Student: The target is a putative 3-methyladenine DNA glycosylase from Verrucomicrobiota: MPNVKSPAPLDRSFFEKDALSCARDLIGVTLEFKGCSGVLIETEAYREFGDEACHLFSRPSARAFAEKNPPGTAYVYLNYGVHWLANVLCRDPESGEVGLVLFRALEPVLGIEDMEERRGTEKRVQLCSGPGKLTAALGITQEHHETRYTERGGPILTRTPNNDAWEVETDIRVGISRAVDLPWRFLAKDHPGVSVRKGRVKIPNSNREKSRKK

The starting nanobody, numbered sequentially, is: EVQLQASGGGFVQPGGSLRLSCAASGYKSRIYSMGWFRQAPGKEREFVSAIVEWVSTTTYYADSVKGRFTISRDNSKNTVYLQMNSLRAEDTATYYCAPGVLLFGGRIFVFFYYWGQGTQVTVSS

A model of the two together, with the target as the first chain:
């Protein structure tokens, strides 16, 4: 029985832009791995300059990663010792600024039973509604660090067919202690599967004070 | 890899009825949202109906079929049905099914690269 062929992975040129544009443009893109897929509904942008929450600002290993690898490369790291967080590298060809875009939530589409097994839940809204949840659901780990979302063989990003304009809204980022007021989290408007609804991010008072003095 | 197969098409006179089925084959995986689309010769593929399961089950219909077509599913078989009543000549098309997602702002996204061959519906006197 013939099927329409899957779209090719996004090419490098998709990621040759600033982190804010890349994070916005990734809303509605499909993340695929090991027969599982989901649509990106929440992303966060991190910039090399002007952003103390970005690993490129504070970590020599992140800067080395960005120097070594082309746009569209996976930056995967362990958070809180228990959660893998998956990012993609982008680079604005006009300014030369590099950035990272964090994948925060997916709407799961295919491979649901495998996701349920990996996540230990059959509640659909709990499968991919957070950055550690989606990596666990798809089986993304340190093994996939420095693989390319633009090439088959690891996790890939593909274009989801869509003829309509996306309704994307913005909010502040989740779970950071610096630069807490920047509106660089991008959300599919009103989507119930995002990790934190617009307007619901909690900032501890100590982080708020640090961010305001900077 | 999941493959979706539409079936149940045929020839019918105006005013008649048909019931289409969309069933998953290959690896058994739950698909919570599915949609029907159709394409007449020389025309672009158009949305017909969708059933979306996220927090609750919601159904959607194109204005041209609302009141005449009913989408339903059998979760135990991973099968979605399209009951088509009061068929008209303009319903003649190849009908396709595909997995879908909840669209941002309430619209439906579908993964076109999982289309099957479709099933032909012909409505003529």
């Amino acid at each position: 029985m013939p099927n329409v062929k899957s779209p090719a992975p996004l090419d490098r040129s998709f990621f040759e832009k600033d982190a804010l544009s890349c994070a916005r443009d990734l809303i509605g893109v499909t993340l695929e791995f090991k027969g599982c897929s989901g649509v990106l509904i929440e992303t966060e942008a991190y910039r090399e300059f002007g952003d103390e929450a970005c690993h490129l600002f504070s970590r020599p290993s992140a800067r080395a990663f960005a120097e070594k690898n082309p746009p569209g490369t996976a930056y995967v790291y362990l958070n809180y010792g228990v959660h893998w967080l998956a990012n993609v590298l982008c680079r604005d060809p006009e300014s030369g600024e590099v950035g990272l875009v964090l994948f925060r939530a997916l709407e799961p589409v295919l491979g649901i039973e495998d996701m349920e097994e990996r996540r230990g839940t059959e509640k659909r809204v709990q499968l991919c509604s957070g950055p550690g949840k989606l990596t666990a659901a798809l089986g993304i780990t340190q093994e996939h660090h420095e693989t390319r979302y633009t090439e088959r063989g690891g996790p890939i990003l593909t274009r989801t067919p869509n003829n309509d304009a996306w309704e994307v809204e913005t909010d502040i980022r989740v779970g950071i202690s610096r630069a807490v007021d920047l509106p660089w989290r991008f959300l599919a408007k009103d989507h119930p599967g995002v990790s934190v609804r617009k307007g619901r991010v909690k900032i501890p008072n100590s982080n708020r004070e640090k961010s305001r003095k900077k | 890899e999941v493959q979706l197969q539409a079936s149940g098409g045929g020839f019918v006179q105006p005013g008649g009825s048909l019931r289409l089925s969309c069933a998953a084959s290959g690896y058994k995986s739950r698909i919570y949202s599915m949609g029907w689309f159709r394409q007449a010769p020389g025309k672009e593929r158009e949305f017909v109906s969708a059933i979306v399961e996220w927090v609750s089950t919601t159904t959607y219909y194109a204005d041209s079929v609302k009141g005449r077509f009913t989408i339903s599913r059998d979760n135990s078989k991973n099968t979605v049905y399209l009951q088509m009543n009061s068929l008209r000549a303009e319903d003649t098309a190849t009908y396709y099914c595909a997995p879908g997602v909840l669209l941002f702002g309430g619209r439906i996204f579908v993964f076109f690269y999982y289309w099957g061959q479709g099933t032909q519906v012909t409505v003529s006197s």

Tutor: All structures and binding effects here are computed, and none is measured.

Student: Would the binder bind better or worse after W54K+F112V?

Tutor: Far worse, the predictions say. Trp54 in CDR2 rests against target Pro108, Val125, His191 and Pro192, while Phe112 in CDR3 only grazes the target. The mutant cannot be placed reliably, but losing that broad ring is the likelier cause.

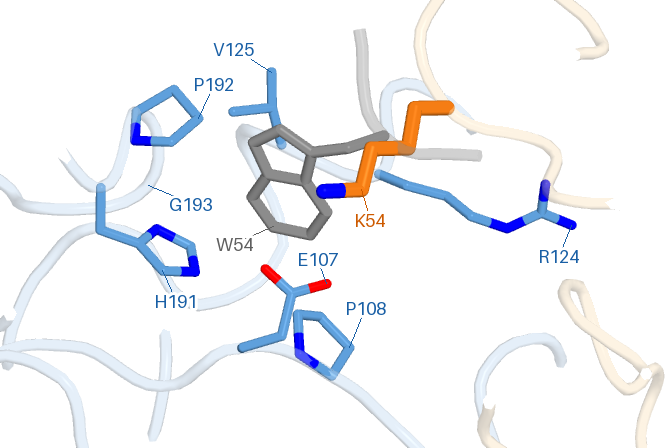
W54K near target Pro108, Val125 and His191, with the old side chain gray, the new one orange and target residues blue. Dashes in these pictures mark polar contacts in a single prediction; only those that persist from model to model count as bonds in the text.

Student: Would ordering R30N+R107K give me a better binder?

Tutor: No, a worse one is predicted, and its position is uncertain. Arg30 in CDR1 forms a salt bridge with target Glu116, which neutral asparagine cannot replace. That may matter more than Arg107 in CDR3, which just brushes target Ala165.

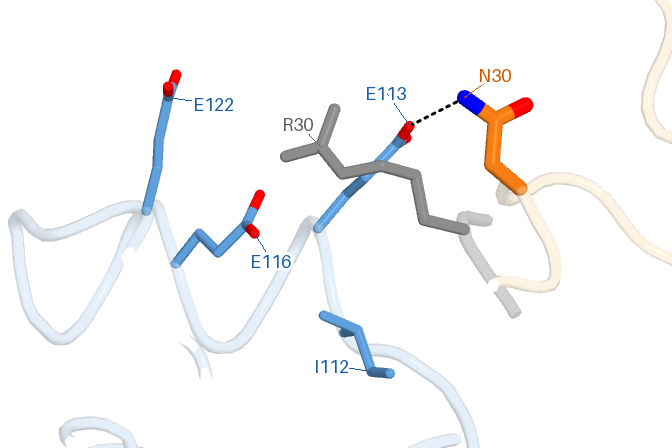
R30N near target Glu113 and Glu116.

Student: Would you expect W54S+R107D to destabilise the complex?

Tutor: Yes, it is likely destabilised greatly, and no dependable arrangement emerges. Serine is probably too small to cover Trp54's patch, though the charge reversal at binder position 107 could contribute.

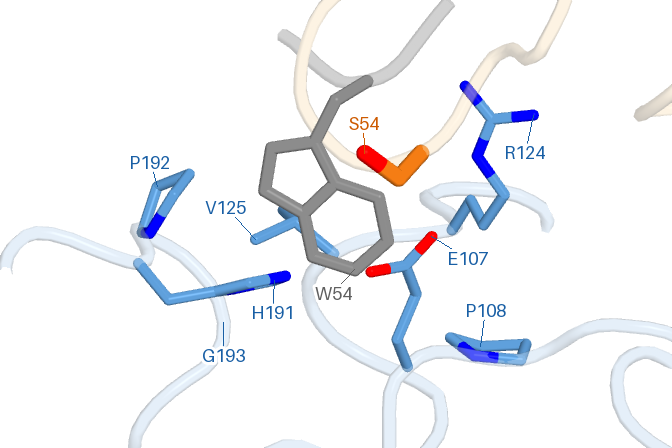
W54S near target Pro108, Val125 and Pro192.

Student: I'm planning to introduce W54F+F111V. What happens to binding?

Tutor: Predicted binding increases greatly, making this the parent sequence. Phe54 keeps tryptophan's partners and adds target Arg124. In CDR3, Val111 retains target Thr160 but gives up Val39 and Val109. The binder shifts, losing Arg30's salt bridge. Smaller side chains may let it settle better, but neither mutation can take sole credit.

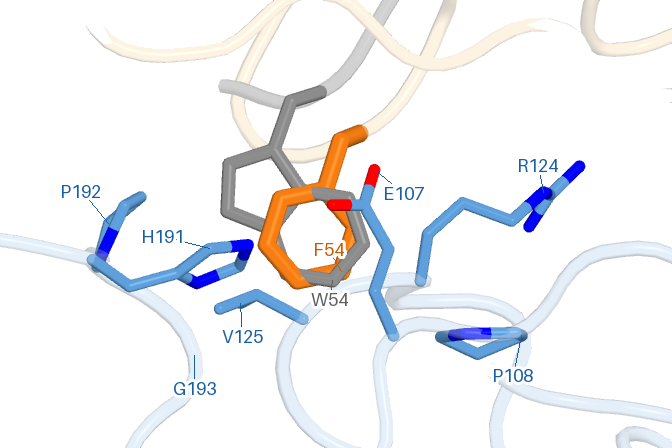
W54F among target Pro108, Arg124, Val125 and His191.

Student: Is binding better or worse after S29Q+Y32F?

Tutor: Worse, as modelled. In CDR1, Gln29 adds hydrogen bonds to target Ile112 and Asp114, while Phe32 keeps Ile112 and Arg124 but loses Glu113. The binder moves, and its Lys28 loses a salt bridge to Asp114, perhaps outweighing the new bonds.

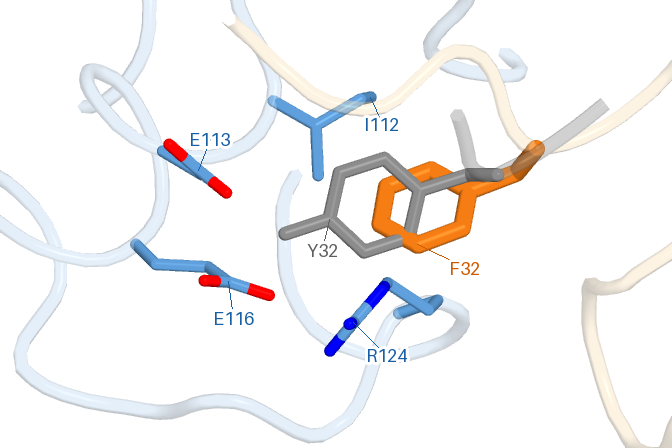
Y32F near target Ile112, Glu113 and Arg124.

Student: Would ordering Y32S alone improve on the parent sequence?

Tutor: Yes, a better binder is predicted, so we keep it. Tyr32 lies against target Ile112, Glu113 and Arg124. Ser32 hydrogen-bonds to Arg124, and its backbone bonds to that of target Val109. A small polar residue apparently lets CDR1 nestle closer.

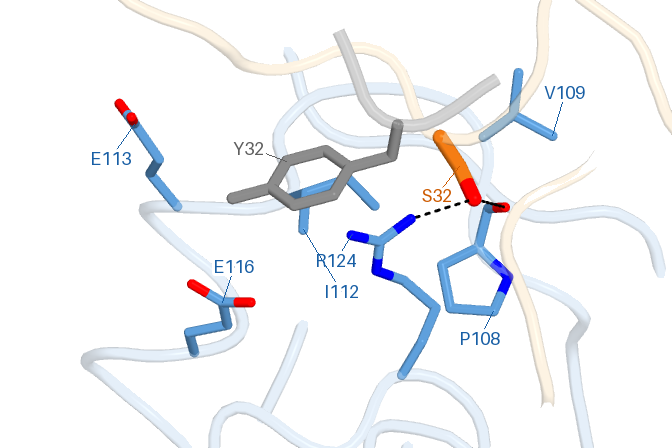
Y32S near target Val109, Ile112 and Arg124.

Student: Would L102K+F109V destabilise the complex?

Tutor: Yes, severely, according to the prediction. In CDR3, Leu102 has no lasting contact, whereas Lys102 forms a salt bridge with target Glu107. Binder position 109 only skims the target either way. However, Ser32 loses its hold on target Val109, so the new charge pair may come at CDR1's expense.

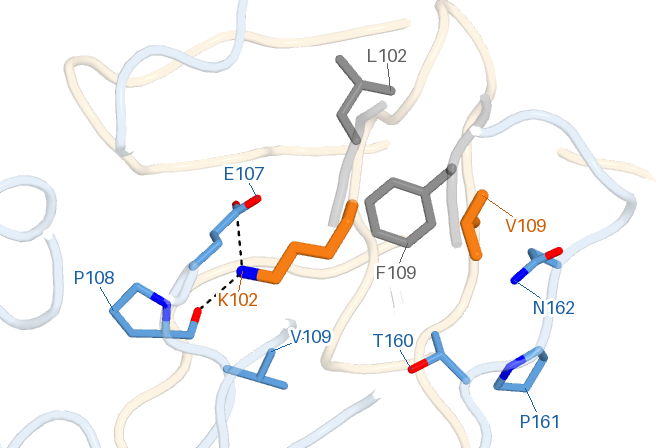
L102K+F109V near target Glu107, Val109 and Asn162.

Student: What happens to binding if I introduce F54Y+F104G?

Tutor: It is expected to decrease. Tyr54 keeps all of Phe54's partners. In CDR3, Phe104 leans on target His191 and Pro192, and glycine gives up both. I suspect that missing ring, although the added hydroxyl at 54 could also cost something.

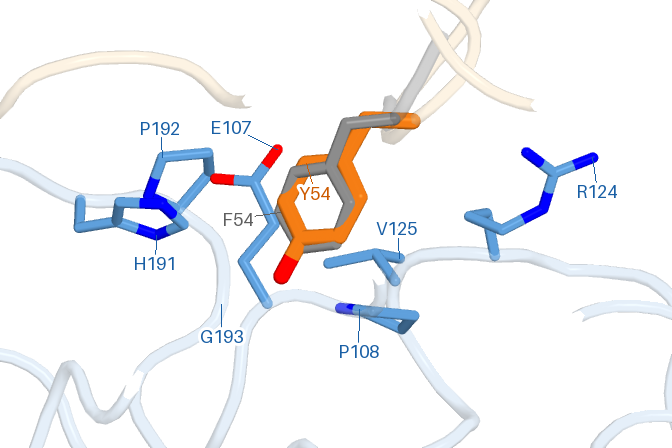
F54Y among target Glu107, Pro108, His191 and Pro192.

Student: Would it bind better or worse with S32F+V111N?

Tutor: Far worse, by prediction. Phe32 reaches target Pro108 and Leu127 but forfeits serine's hydrogen bonds to Val109 and Arg124, and the binder shifts. Binder position 111 hardly meets the target before or after, so bulk at 32 is the more plausible problem.

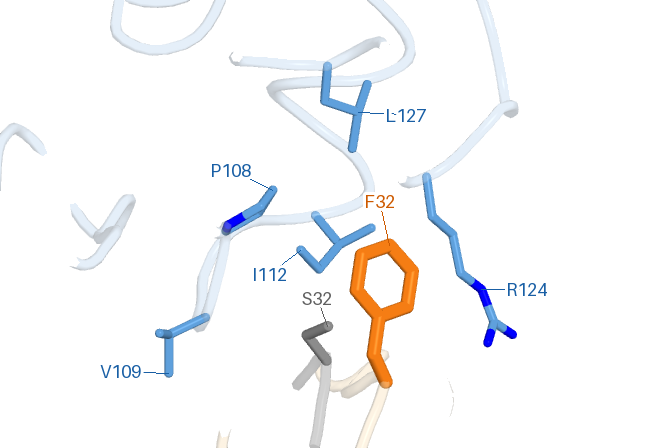
S32F near target Pro108, Val109, Arg124 and Leu127.

Student: Would ordering L103V+F104Y give me a better binder?

Tutor: Yes, the predictions favor it, and it becomes the parent sequence. Val103 gives up leucine's contact with target Trp166, but the binder shifts and Tyr104 lies against Trp166, Ala188 and His191. It also hydrogen-bonds to the backbone of target Glu167 and Lys189, which phenylalanine's side chain cannot do. That plausibly helps, though the mutations come together.

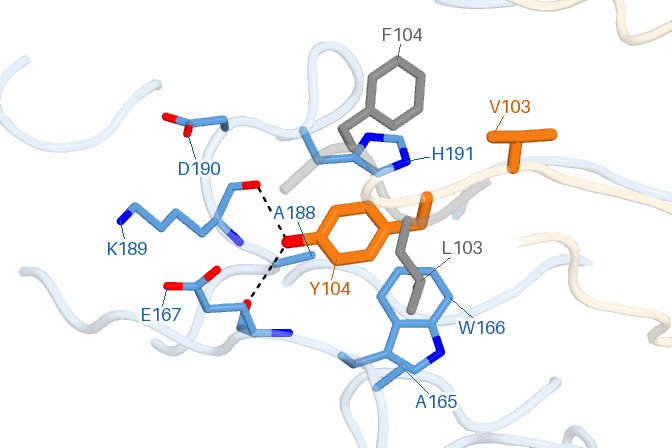
L103V+F104Y near target Trp166, Glu167, Lys189 and His191.

Student: Would you expect Y104G to destabilise the complex?

Tutor: Yes, it is likely destabilised. Glycine keeps none of tyrosine's contacts, and as the binder moves, its Leu102 and Phe109 also leave target Trp166. This single mutation suggests that Tyr104 anchors the surrounding loop.

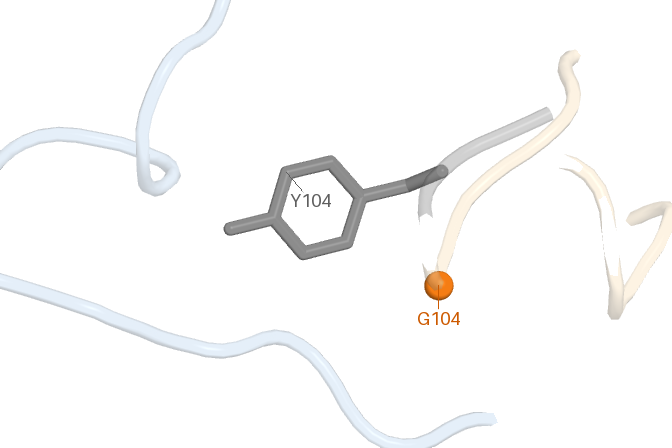
Y104G, with the old binder overlaid on the new pose and no target residue near enough to draw.

Student: I'm planning E53W+F112I. What happens to binding?

Tutor: Computed binding decreases. Glu53 in CDR2 forms a salt bridge with target Arg124, whereas Trp53 offers only a backbone hydrogen bond, and Ser32 loses its bond to that arginine too. Ile112 touches target Leu110 as Phe112 does, which points toward the loss around Arg124.

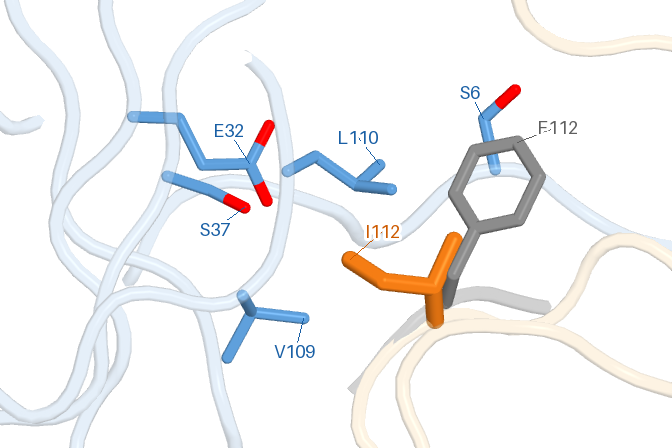
F112I near target Val109 and Leu110.

Student: Would binding be better or worse after G100V+Y113V?

Tutor: Worse, the prediction suggests. In CDR3, Tyr113 covers target Val4, Pro7 and Pro161, while valine scarcely reaches Pro161. Val100 makes no lasting contact and may restrict a loop that glycine leaves flexible. The binder shifts, breaking Lys28's salt bridge to target Glu117. Either mutation could be responsible.

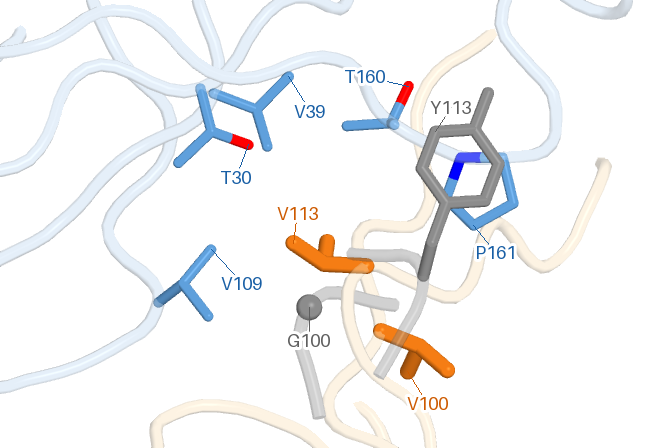
G100V+Y113V near target Val109, Thr160 and Pro161, with the old binder overlaid on the new pose.

Student: Would ordering K28N get me a better binder?

Tutor: No, an equivalent one is predicted, so the parent sequence stays. Lys28 forms salt bridges with target Asp114 and Glu117. Asn28 instead hydrogen-bonds to Asp114 and the Glu113 backbone, apparently an even trade.

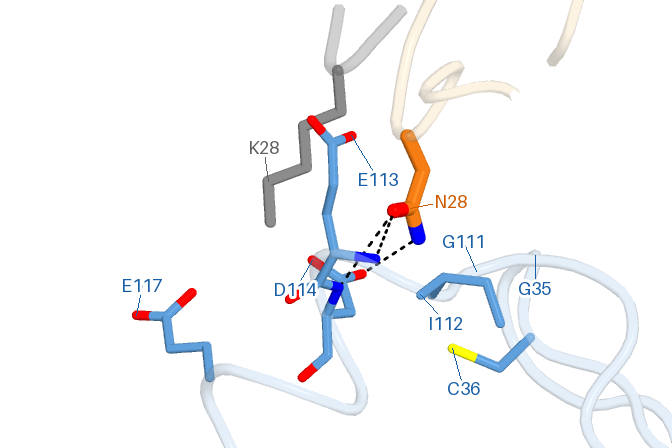
K28N near target Glu113, Asp114 and Glu117.

Student: Would S32R+Y114F destabilise the complex?

Tutor: Yes, that is the likely effect. Arg32 replaces serine's hydrogen bond to target Arg124 with a positive charge beside it, suggesting repulsion. Binder Arg30 also loses the salt bridge to target Glu116 that the parent sequence has regained. In CDR3, Phe114 touches target Lys5 where tyrosine touches Asn3, with unclear effect.

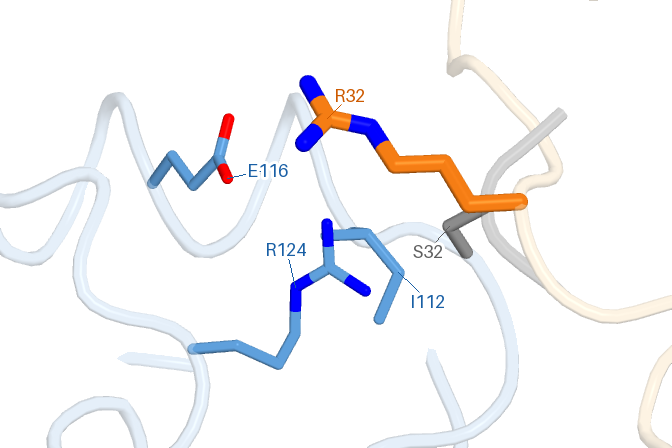
S32R near target Ile112, Glu116 and Arg124.

Student: Which design is best overall?

Tutor: The one carrying Y32S+W54F+L103V+F104Y+F111V, predicted to bind far better than the start, with a confidently modelled interface: EVQLQASGGGFVQPGGSLRLSCAASGYKSRISSMGWFRQAPGKEREFVSAIVEFVSTTTYYADSVKGRFTISRDNSKNTVYLQMNSLRAEDTATYYCAPGVLVYGGRIFVVFYYWGQGTQVTVSS

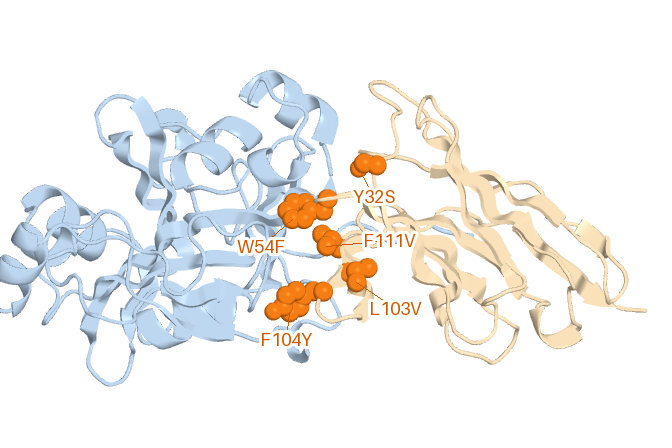
The final complex, with the target pale blue, the binder pale orange and the changed side chains as orange spheres.

Student: What does this target want from a binder?

Tutor: The predictions favor aromatic anchors: Phe54 against target Pro108, Val125, His191 and Pro192, and Tyr104 beside target Trp166, with backbone groups for its hydroxyl to reach. Binder Tyr113 over target Pro7 and Pro161 probably helps too.

Around target Arg124, they favor a small polar residue at binder position 32 and an acidic one at 53. The target's acidic helix suits Arg30 and accepts either lysine or asparagine at binder position 28.

They disfavor bulk or positive charge at 32, glycine at 104, and lysine or serine at 54. Much of this is inferred from paired mutations, with the clearest support for Ser32 and Tyr104.